The target is a RidA family protein from Actinomadura.

Target sequence: MRVTFGNPETVPPPPRPVYSHTALVTAGPLLFVSGQVALDENGNIDAPGDMARQTEVTFGYIEKILAAHGAGFADVVKVQTFLTDMDLLPEYAEARKPFLKDNRPVSTAVEVSRLFHPDALLEVELVAVPGS

Starting minibinder: DEWLAEYRRRYDRARRAAEIAARLPEGEDFTEYARRAADEFFALFDELRDLFEEIARNGGDSDGDARRRFDEVYRRFKRIRDALFQ

In silico complex, binder last:
């Protein structure tokens, strides 16, 4: 086993079981995935203002990228999420759940003043350990 | 009116968050802190609903008291929302 998720008892645990405090990786490979945004092939955002739809598109792209390296969302050890509107965090959390399922990677979500496309509500980058 | 539209937007966002939170699993998975936070979250949402209904009523909230209370409750609601959904 090349990845061990943990919640050290020395700090309060995650309030809900949707992420872990630590992911200890003892062996690679490590796959770093650049931030994905729900842009279509023409550079447009299909659903401005719709966090659930943009999350679905974004994670759909991530799924294809992971598969190109023989990986899936079960191999993800870290997720970094950039939102333009933290009020939409519940919609993001709900929409991403079918992709991550029972996996509990380490996780950060922050609000930023803008992303490179004005209609982008989120950008997601991540790290995976294929074959973990 | 632009100020009413802002309170409507905040309330609609709060209502949507409450609908999603109502679907969260309860069982074995929540810490005791998270269970208390969820209870407070729904209580705060009920307050926001009552305050918004007063703010949106024709001729209501003429002295701005409901808006001021909405702002206080809404700040606390957002903090707890973010803790529940991180």
């Amino acid at each position: 086993m090349r990845v061990t998720f943990g919640n050290p008892e020395t700090v309060p645990p995650p309030p809900r079981p949707v992420y872990s405090h630590t992911a200890l990786v003892t062996a690679g490979p490590l796959l770093f995935v650049s931030g994905q945004v729900a842009l279509d092939e023409n550079g447009n955002i299909d659903a401005p203002g719709d966090m659930a739809r943009q999350t679905e598109v974004t994670f759909g792209y991530i799924e294809k990228i992971l598969a190109a390296h023989g990986a899936g969302f079960a191999d993800v050890v870290k997720v970094q999420t950039f939102l333009t509107d933290m009020d939409l965090l519940p919609e993001y959390a709900e929409a991403r759940k079918p992709f991550l399922k029972d996996n509990r990677p380490v996780s950060t979500a922050v609000e930023v003043s803008r992303l490179f496309h004005p209609d982008a509500l989120l950008e997601v980058e991540l790290v995976a350990v294929p074959g973990s | 009116d632009e100020w009413l539209a802002e309170y409507r937007r905040r309330y609609d966002r709060a209502r949507r968050a409450a609908e999603i939170a109502a679907r969260l699993p309860e069982g074995e998975d929540f810490t005791e802190y998270a269970r208390r936070a969820a209870d407070e979250f729904f209580a705060l949402f009920d307050e926001l609903r009552d305050l918004f209904e007063e703010i949106a009523r024709n001729g209501g909230d003429s002295d701005g008291d409901a808006r001021r209370r909405f702002d206080e409750v809404y700040r606390r609601f957002k903090r707890i929302r973010d803790a529940l959904f991180q």

All structures and binding effects here are computational predictions, with no experimental measurements behind them.

The first step is Y74M in the binder's third helix, where tyrosine only grazes target D87. Predicted affinity is essentially unchanged, so the starting design remains the incumbent. Methionine makes no lasting contact, suggesting that the tyrosine contributes little.

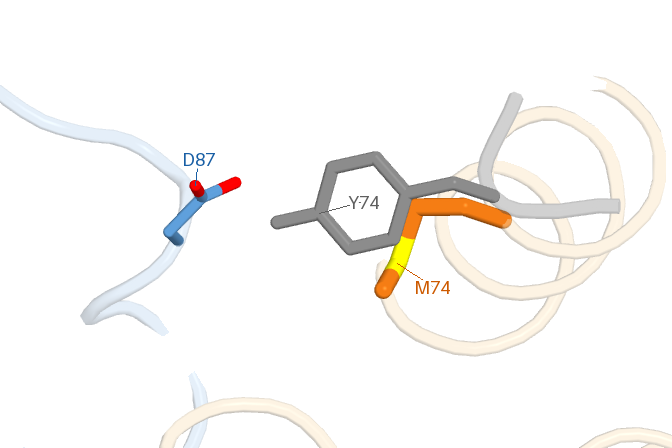
Y74M near target D87, with the old side chain gray, the new one orange and target residues blue. Here and below, any dashes link polar atoms that lie close in one sampled model; the text goes by what most predictions agree on, which may be fewer bonds.

Next, T31A is paired with F42L. Binder loop residue T31 rests against target P15 and shares a backbone hydrogen bond with it, while F42 in helix 2 has no steady target contact. The pair scores far below the incumbent and is dropped. No reliable bound arrangement emerges, leaving it unclear whether a disturbed loop or altered packing within the binder is responsible.

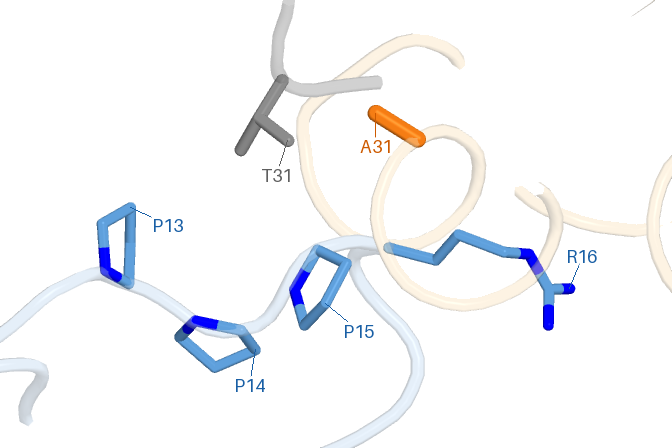
T31A overlaid on the earlier design's pose, beside target P13, P14, P15 and R16.

R9H, L84E and F85S follow. Binder R9 in helix 1 brushes target D87; in helix 3, L84 hydrogen-bonds through its backbone to target R16, and F85 lies against target L89 and P90. The combination is predicted to be severely damaging and is discarded. The model cannot place it confidently. Making two hydrophobic residues polar is a plausible cause, though no substitution is isolated.

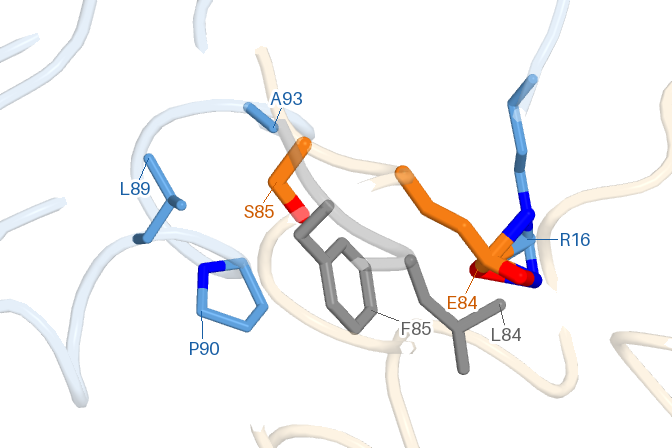
F85S and L84E with target R16, L89, P90 and A93.

A34G removes a helix 2 methyl group that sits against target P15. Predicted affinity rises, making this the incumbent. Glycine hardly touches P15, but binder Y33 now packs there, T31 shifts its packing to target P13, and E28 forms a salt bridge with target R16. The extra room may let the target's proline-rich loop settle better.

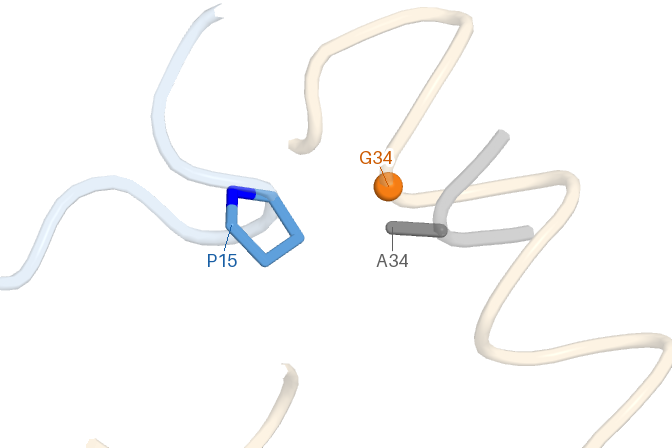
A34G beside target P15.

Then come D29E, at a binder loop position skimming target P17, and D82N, where helix 3 meets target M86 and L89. The pair scores level with the incumbent and is not retained. Both conservative replacements keep the old contacts, and a new hydrogen bond from binder T31 to the target P14 backbone brings no evident benefit.

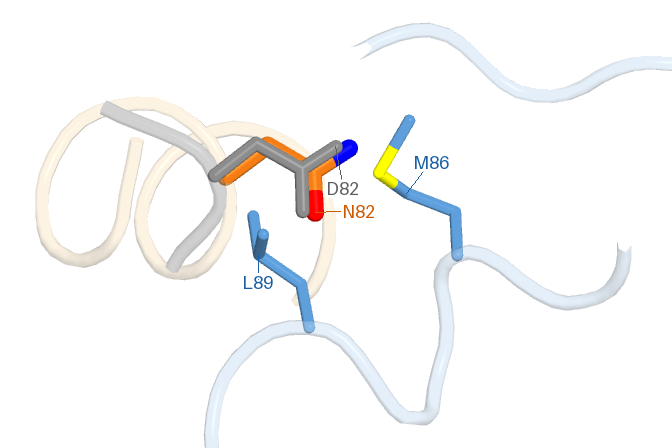
D82N with target M86 and L89.

R13Y replaces a helix 1 arginine that forms salt bridges with target D85 and D87. This variant is predicted to bind worse and is set aside. Tyrosine hydrogen-bonds to the D87 backbone, but the salt bridges disappear, as does binder A17's packing against target P90. Either the lost charge or a shifted helix could contribute.

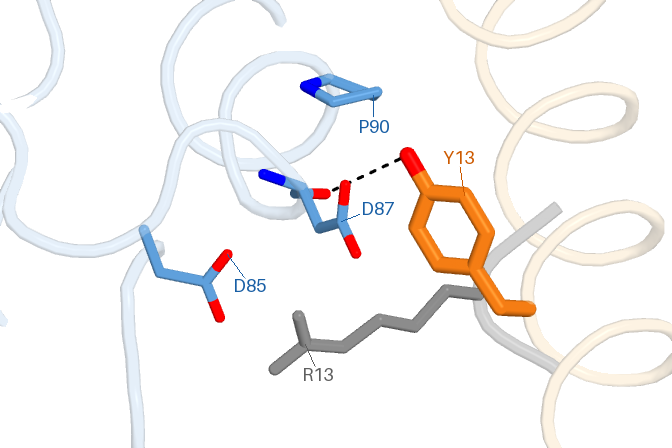
R13Y with target D85, D87 and P90.

The next step combines D29F, at the loop position grazing target P17, with R81N in helix 3, where arginine pairs with target D87 and lies along P90. Predicted affinity falls sharply, and the incumbent stays. F29 reaches target R16, but N81 barely meets P90. Asparagine lacks arginine's reach and charge, a likely liability here, although D29F may share the blame.

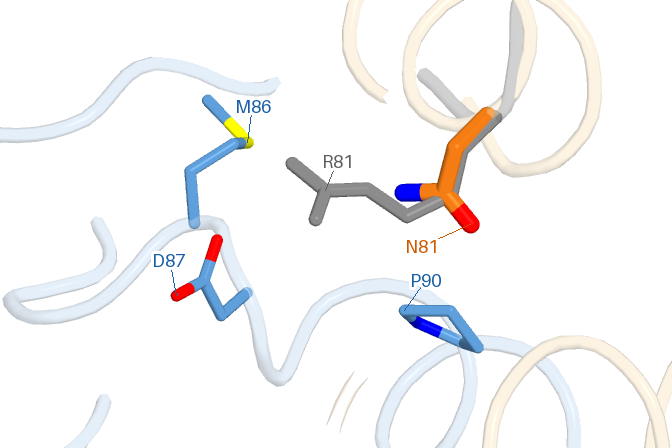
R81N with target M86, D87 and P90.

R9G and L24V shorten a helix 1 residue brushing target D87 and a loop residue packed against target R16. Together they score below the incumbent and are dropped. Glycine makes no steady contact and valine hardly reaches R16, which also loses its salt bridge to binder E28 and its packing with L84. Weaker support around that arginine may explain the decline, as could glycine destabilizing the helix.

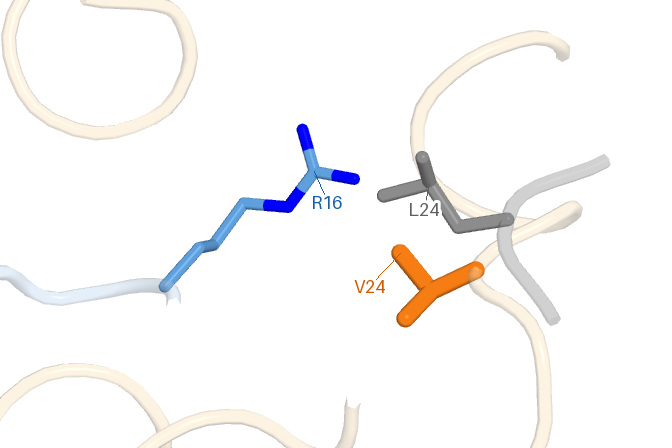
L24V beside target R16.

L24I, Y74W and D82N arrive together. Binder L24 contacts target R16, Y74 grazes target D87, and D82 touches target M86 and L89. The trio is predicted to be advantageous and is carried forward. I24 and N82 preserve their contacts, the larger W74 packs against D87, and binder R81 gains a hydrogen bond to the M86 backbone. Fuller coverage of this target loop may help, but credit cannot be divided.

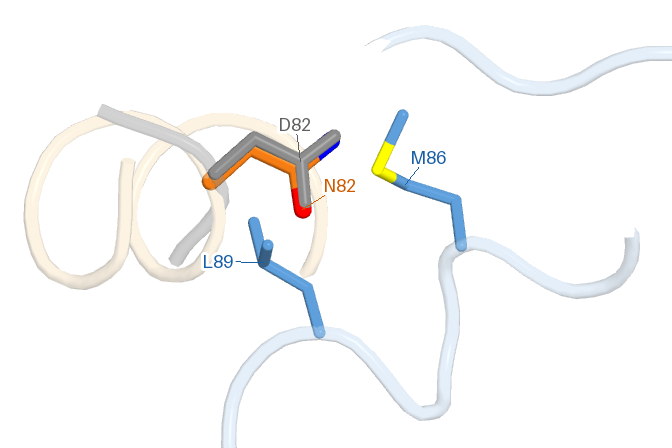
D82N alongside target M86 and L89.

R13K, E28Y and K78D alter the binder's charges. R13 pairs with target D85, loop residue E28 pairs with target R16, and K78 in helix 3 lies just within reach of target D87. The result scores far below the incumbent and is discarded. K13 still makes salt bridges, but Y28 offers R16 only packing, and D78 puts a negative charge beside D87. Repulsion and the lost ion pair are plausible causes.

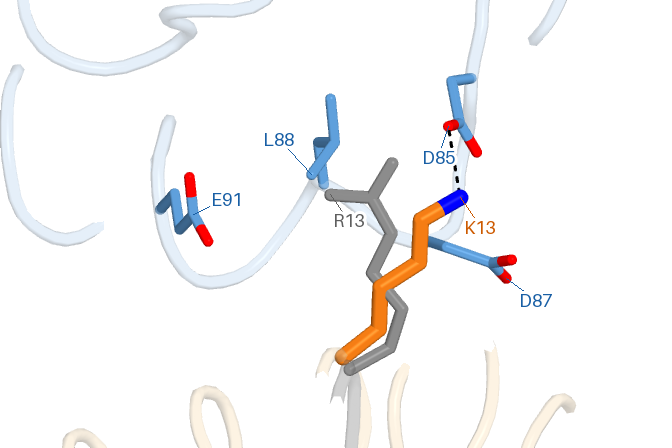
R13K with target D85, D87, L88 and E91.

N82D restores the original aspartate where binder N82 touches target M86 and L89. It is predicted to be tolerated without gain, so N82 stays. The contacts are unchanged, suggesting that the earlier trio's benefit comes from L24I, Y74W or both.

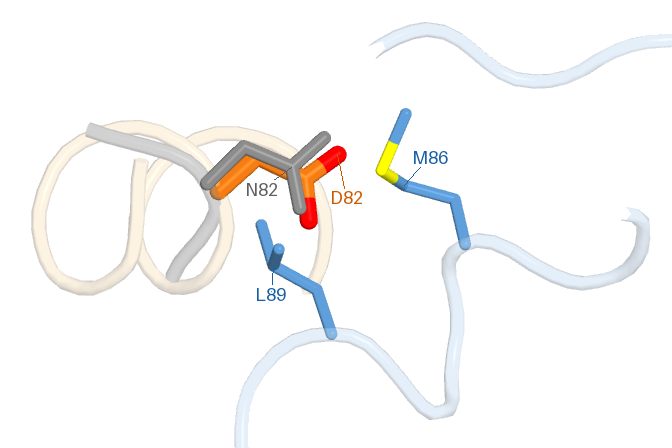
N82D with target M86 and L89.

I20V, T31L and L84I are tested next. Binder I20 in helix 1 covers target P90, E91 and E94; T31 packs against target P13 and P15 and hydrogen-bonds to the latter; L84 contacts target R16. Predicted affinity falls steeply, and none is kept. I84 preserves its contacts, but V20 loses E91, and L31 scarcely touches P15, forfeiting the hydrogen bonds. Leucine may be too bulky for that close backbone approach, though it is not tested alone.

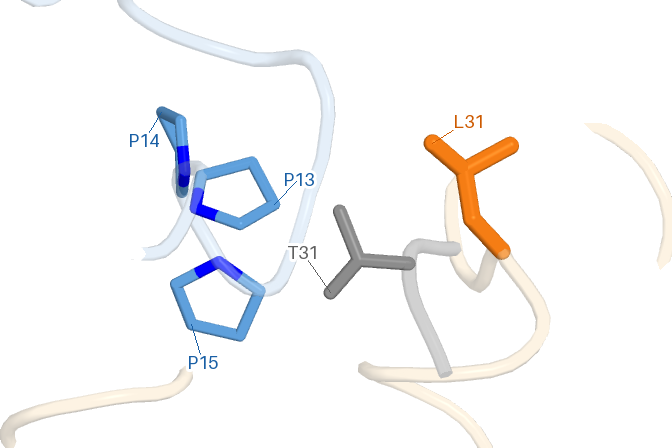
T31L with target P13, P14 and P15.

R13F removes the binder arginine that pairs with target D85 and leans on D87 and L88. It scores about even with the incumbent, which stays. Phenylalanine retains the packing on both D87 and L88 without a salt bridge, so positive charge appears dispensable here.

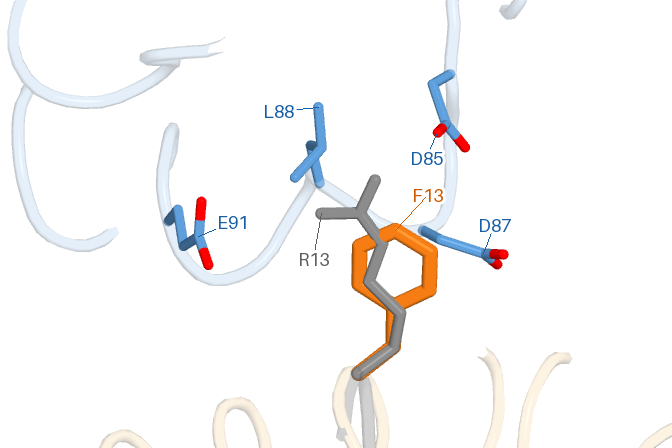
R13F with target D85, D87, L88 and E91.

R13Y is now tried on the current incumbent, replacing that same arginine against target D85, D87 and L88. It is predicted to bind much worse and is dropped. Tyrosine again hydrogen-bonds to the D87 backbone, while L88 packing is lost, along with binder A17's contact with target P90 and W74's with D87. Since phenylalanine is tolerated, the likely culprit is the hydroxyl forcing a poorer fit.

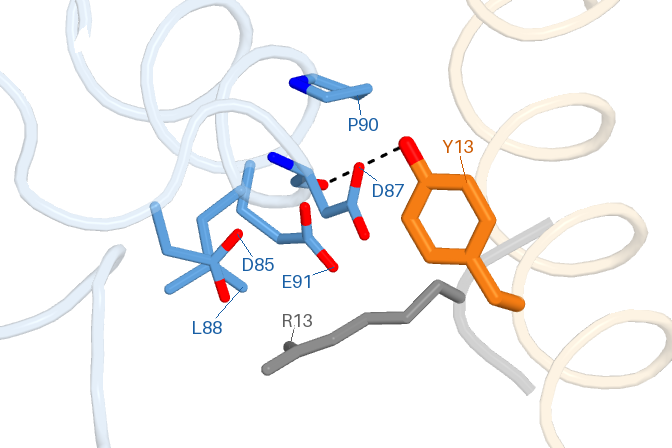
R13Y with target D85, D87, L88, P90 and E91.

F30L, N82K and F85Y change a binder loop residue against target R16 and helix 3 residues covering target M86, L89, P90 and A93. The set is predicted to be very damaging and is abandoned. L30 and Y85 keep their partners, but K82 leaves M86 and L89 to hydrogen-bond with the target A109 backbone. Binder R23 also loses its salt bridge to target E94, hinting at a wider shift that cannot be assigned to one substitution.

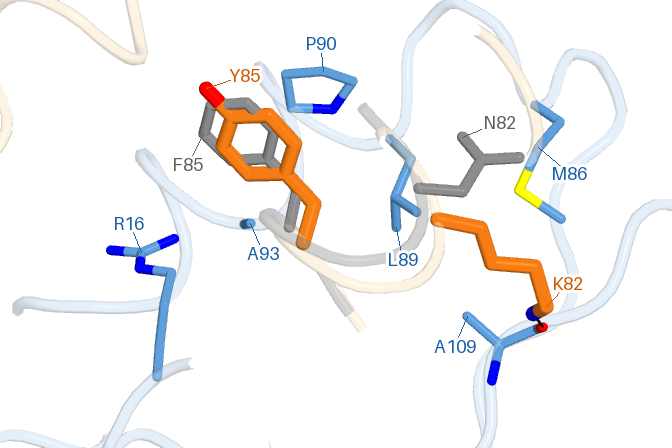
F85Y and N82K with target R16, M86, L89, P90, A93 and A109.

R9I replaces a helix 1 arginine that, in this incumbent, forms a salt bridge with target D87. Predicted affinity holds steady, and R9 is retained. Isoleucine makes no lasting contact, so that ion pair seems expendable, perhaps because binder R81 also serves D87.

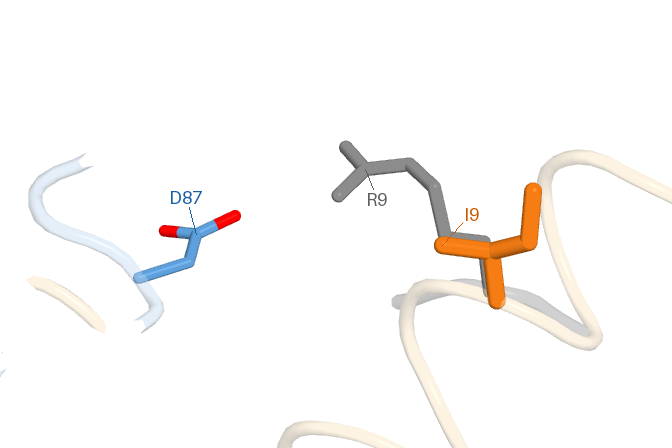
R9I near target D87.

F30M and T31A change neighboring binder loop residues: F30 rests on target R16, while T31 contacts target P13 and hydrogen-bonds to P15. The pair is predicted to bind better and becomes the incumbent. M30 keeps the R16 contact, A31 keeps the backbone-to-backbone bond and packing with P15, and binder Y33 gains packing on target P12 and P13 plus a hydrogen bond to the P13 backbone. The slimmer residues may make room for Y33, though neither is isolated. This also casts suspicion on F42L in the earlier T31A pairing, albeit in a different background.

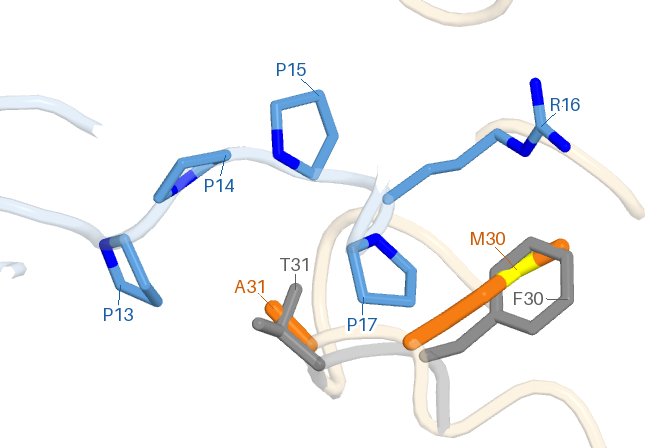
T31A and F30M with target P13, P14, P15, R16 and P17.

That design is the overall best, carrying L24I, F30M, T31A, A34G, Y74W and D82N. It scores far above the start, with a confidently predicted interface.

Final sequence: DEWLAEYRRRYDRARRAAEIAARIPEGEDMAEYGRRAADEFFALFDELRDLFEEIARNGGDSDGDARRRFDEVWRRFKRIRNALFQ

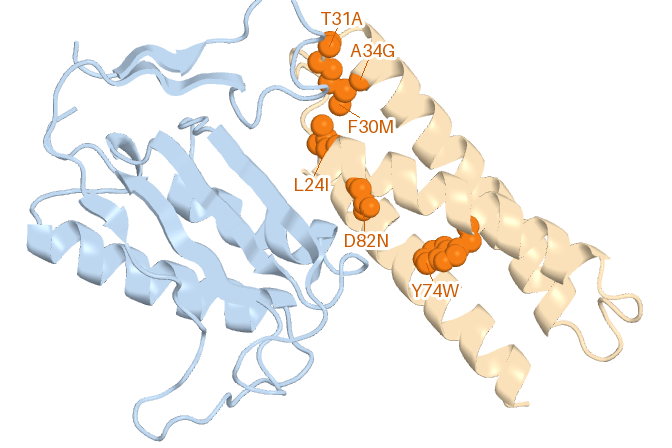
The final complex, with the target pale blue, the binder pale orange and side chains that differ from the start as orange spheres.

The predictions favor a close fit to two target regions. Along the proline-rich loop, they favor small residues at binder positions 31 and 34, a backbone hydrogen bond to target P15, and binder Y33 spread over the prolines. Target R16 is best surrounded by nonpolar side chains at binder 24, 30 and 84, with acidic E28 as its partner.

Across target D85 to E94, the favored binder keeps A17, I20 and F85 against the hydrophobic surface around P90, R23 opposite E94, and R81 and W74 against D87. Binder position 13 accepts arginine or phenylalanine, 82 accepts aspartate or asparagine, and 9 does not need its charge.

The clearest thing to avoid is tyrosine at binder 13. On weaker evidence from combined substitutions, the predictions also disfavor leucine at 31, valine at 24, an acid at 78, asparagine at 81, lysine at 82, and polar replacements at 84 and 85.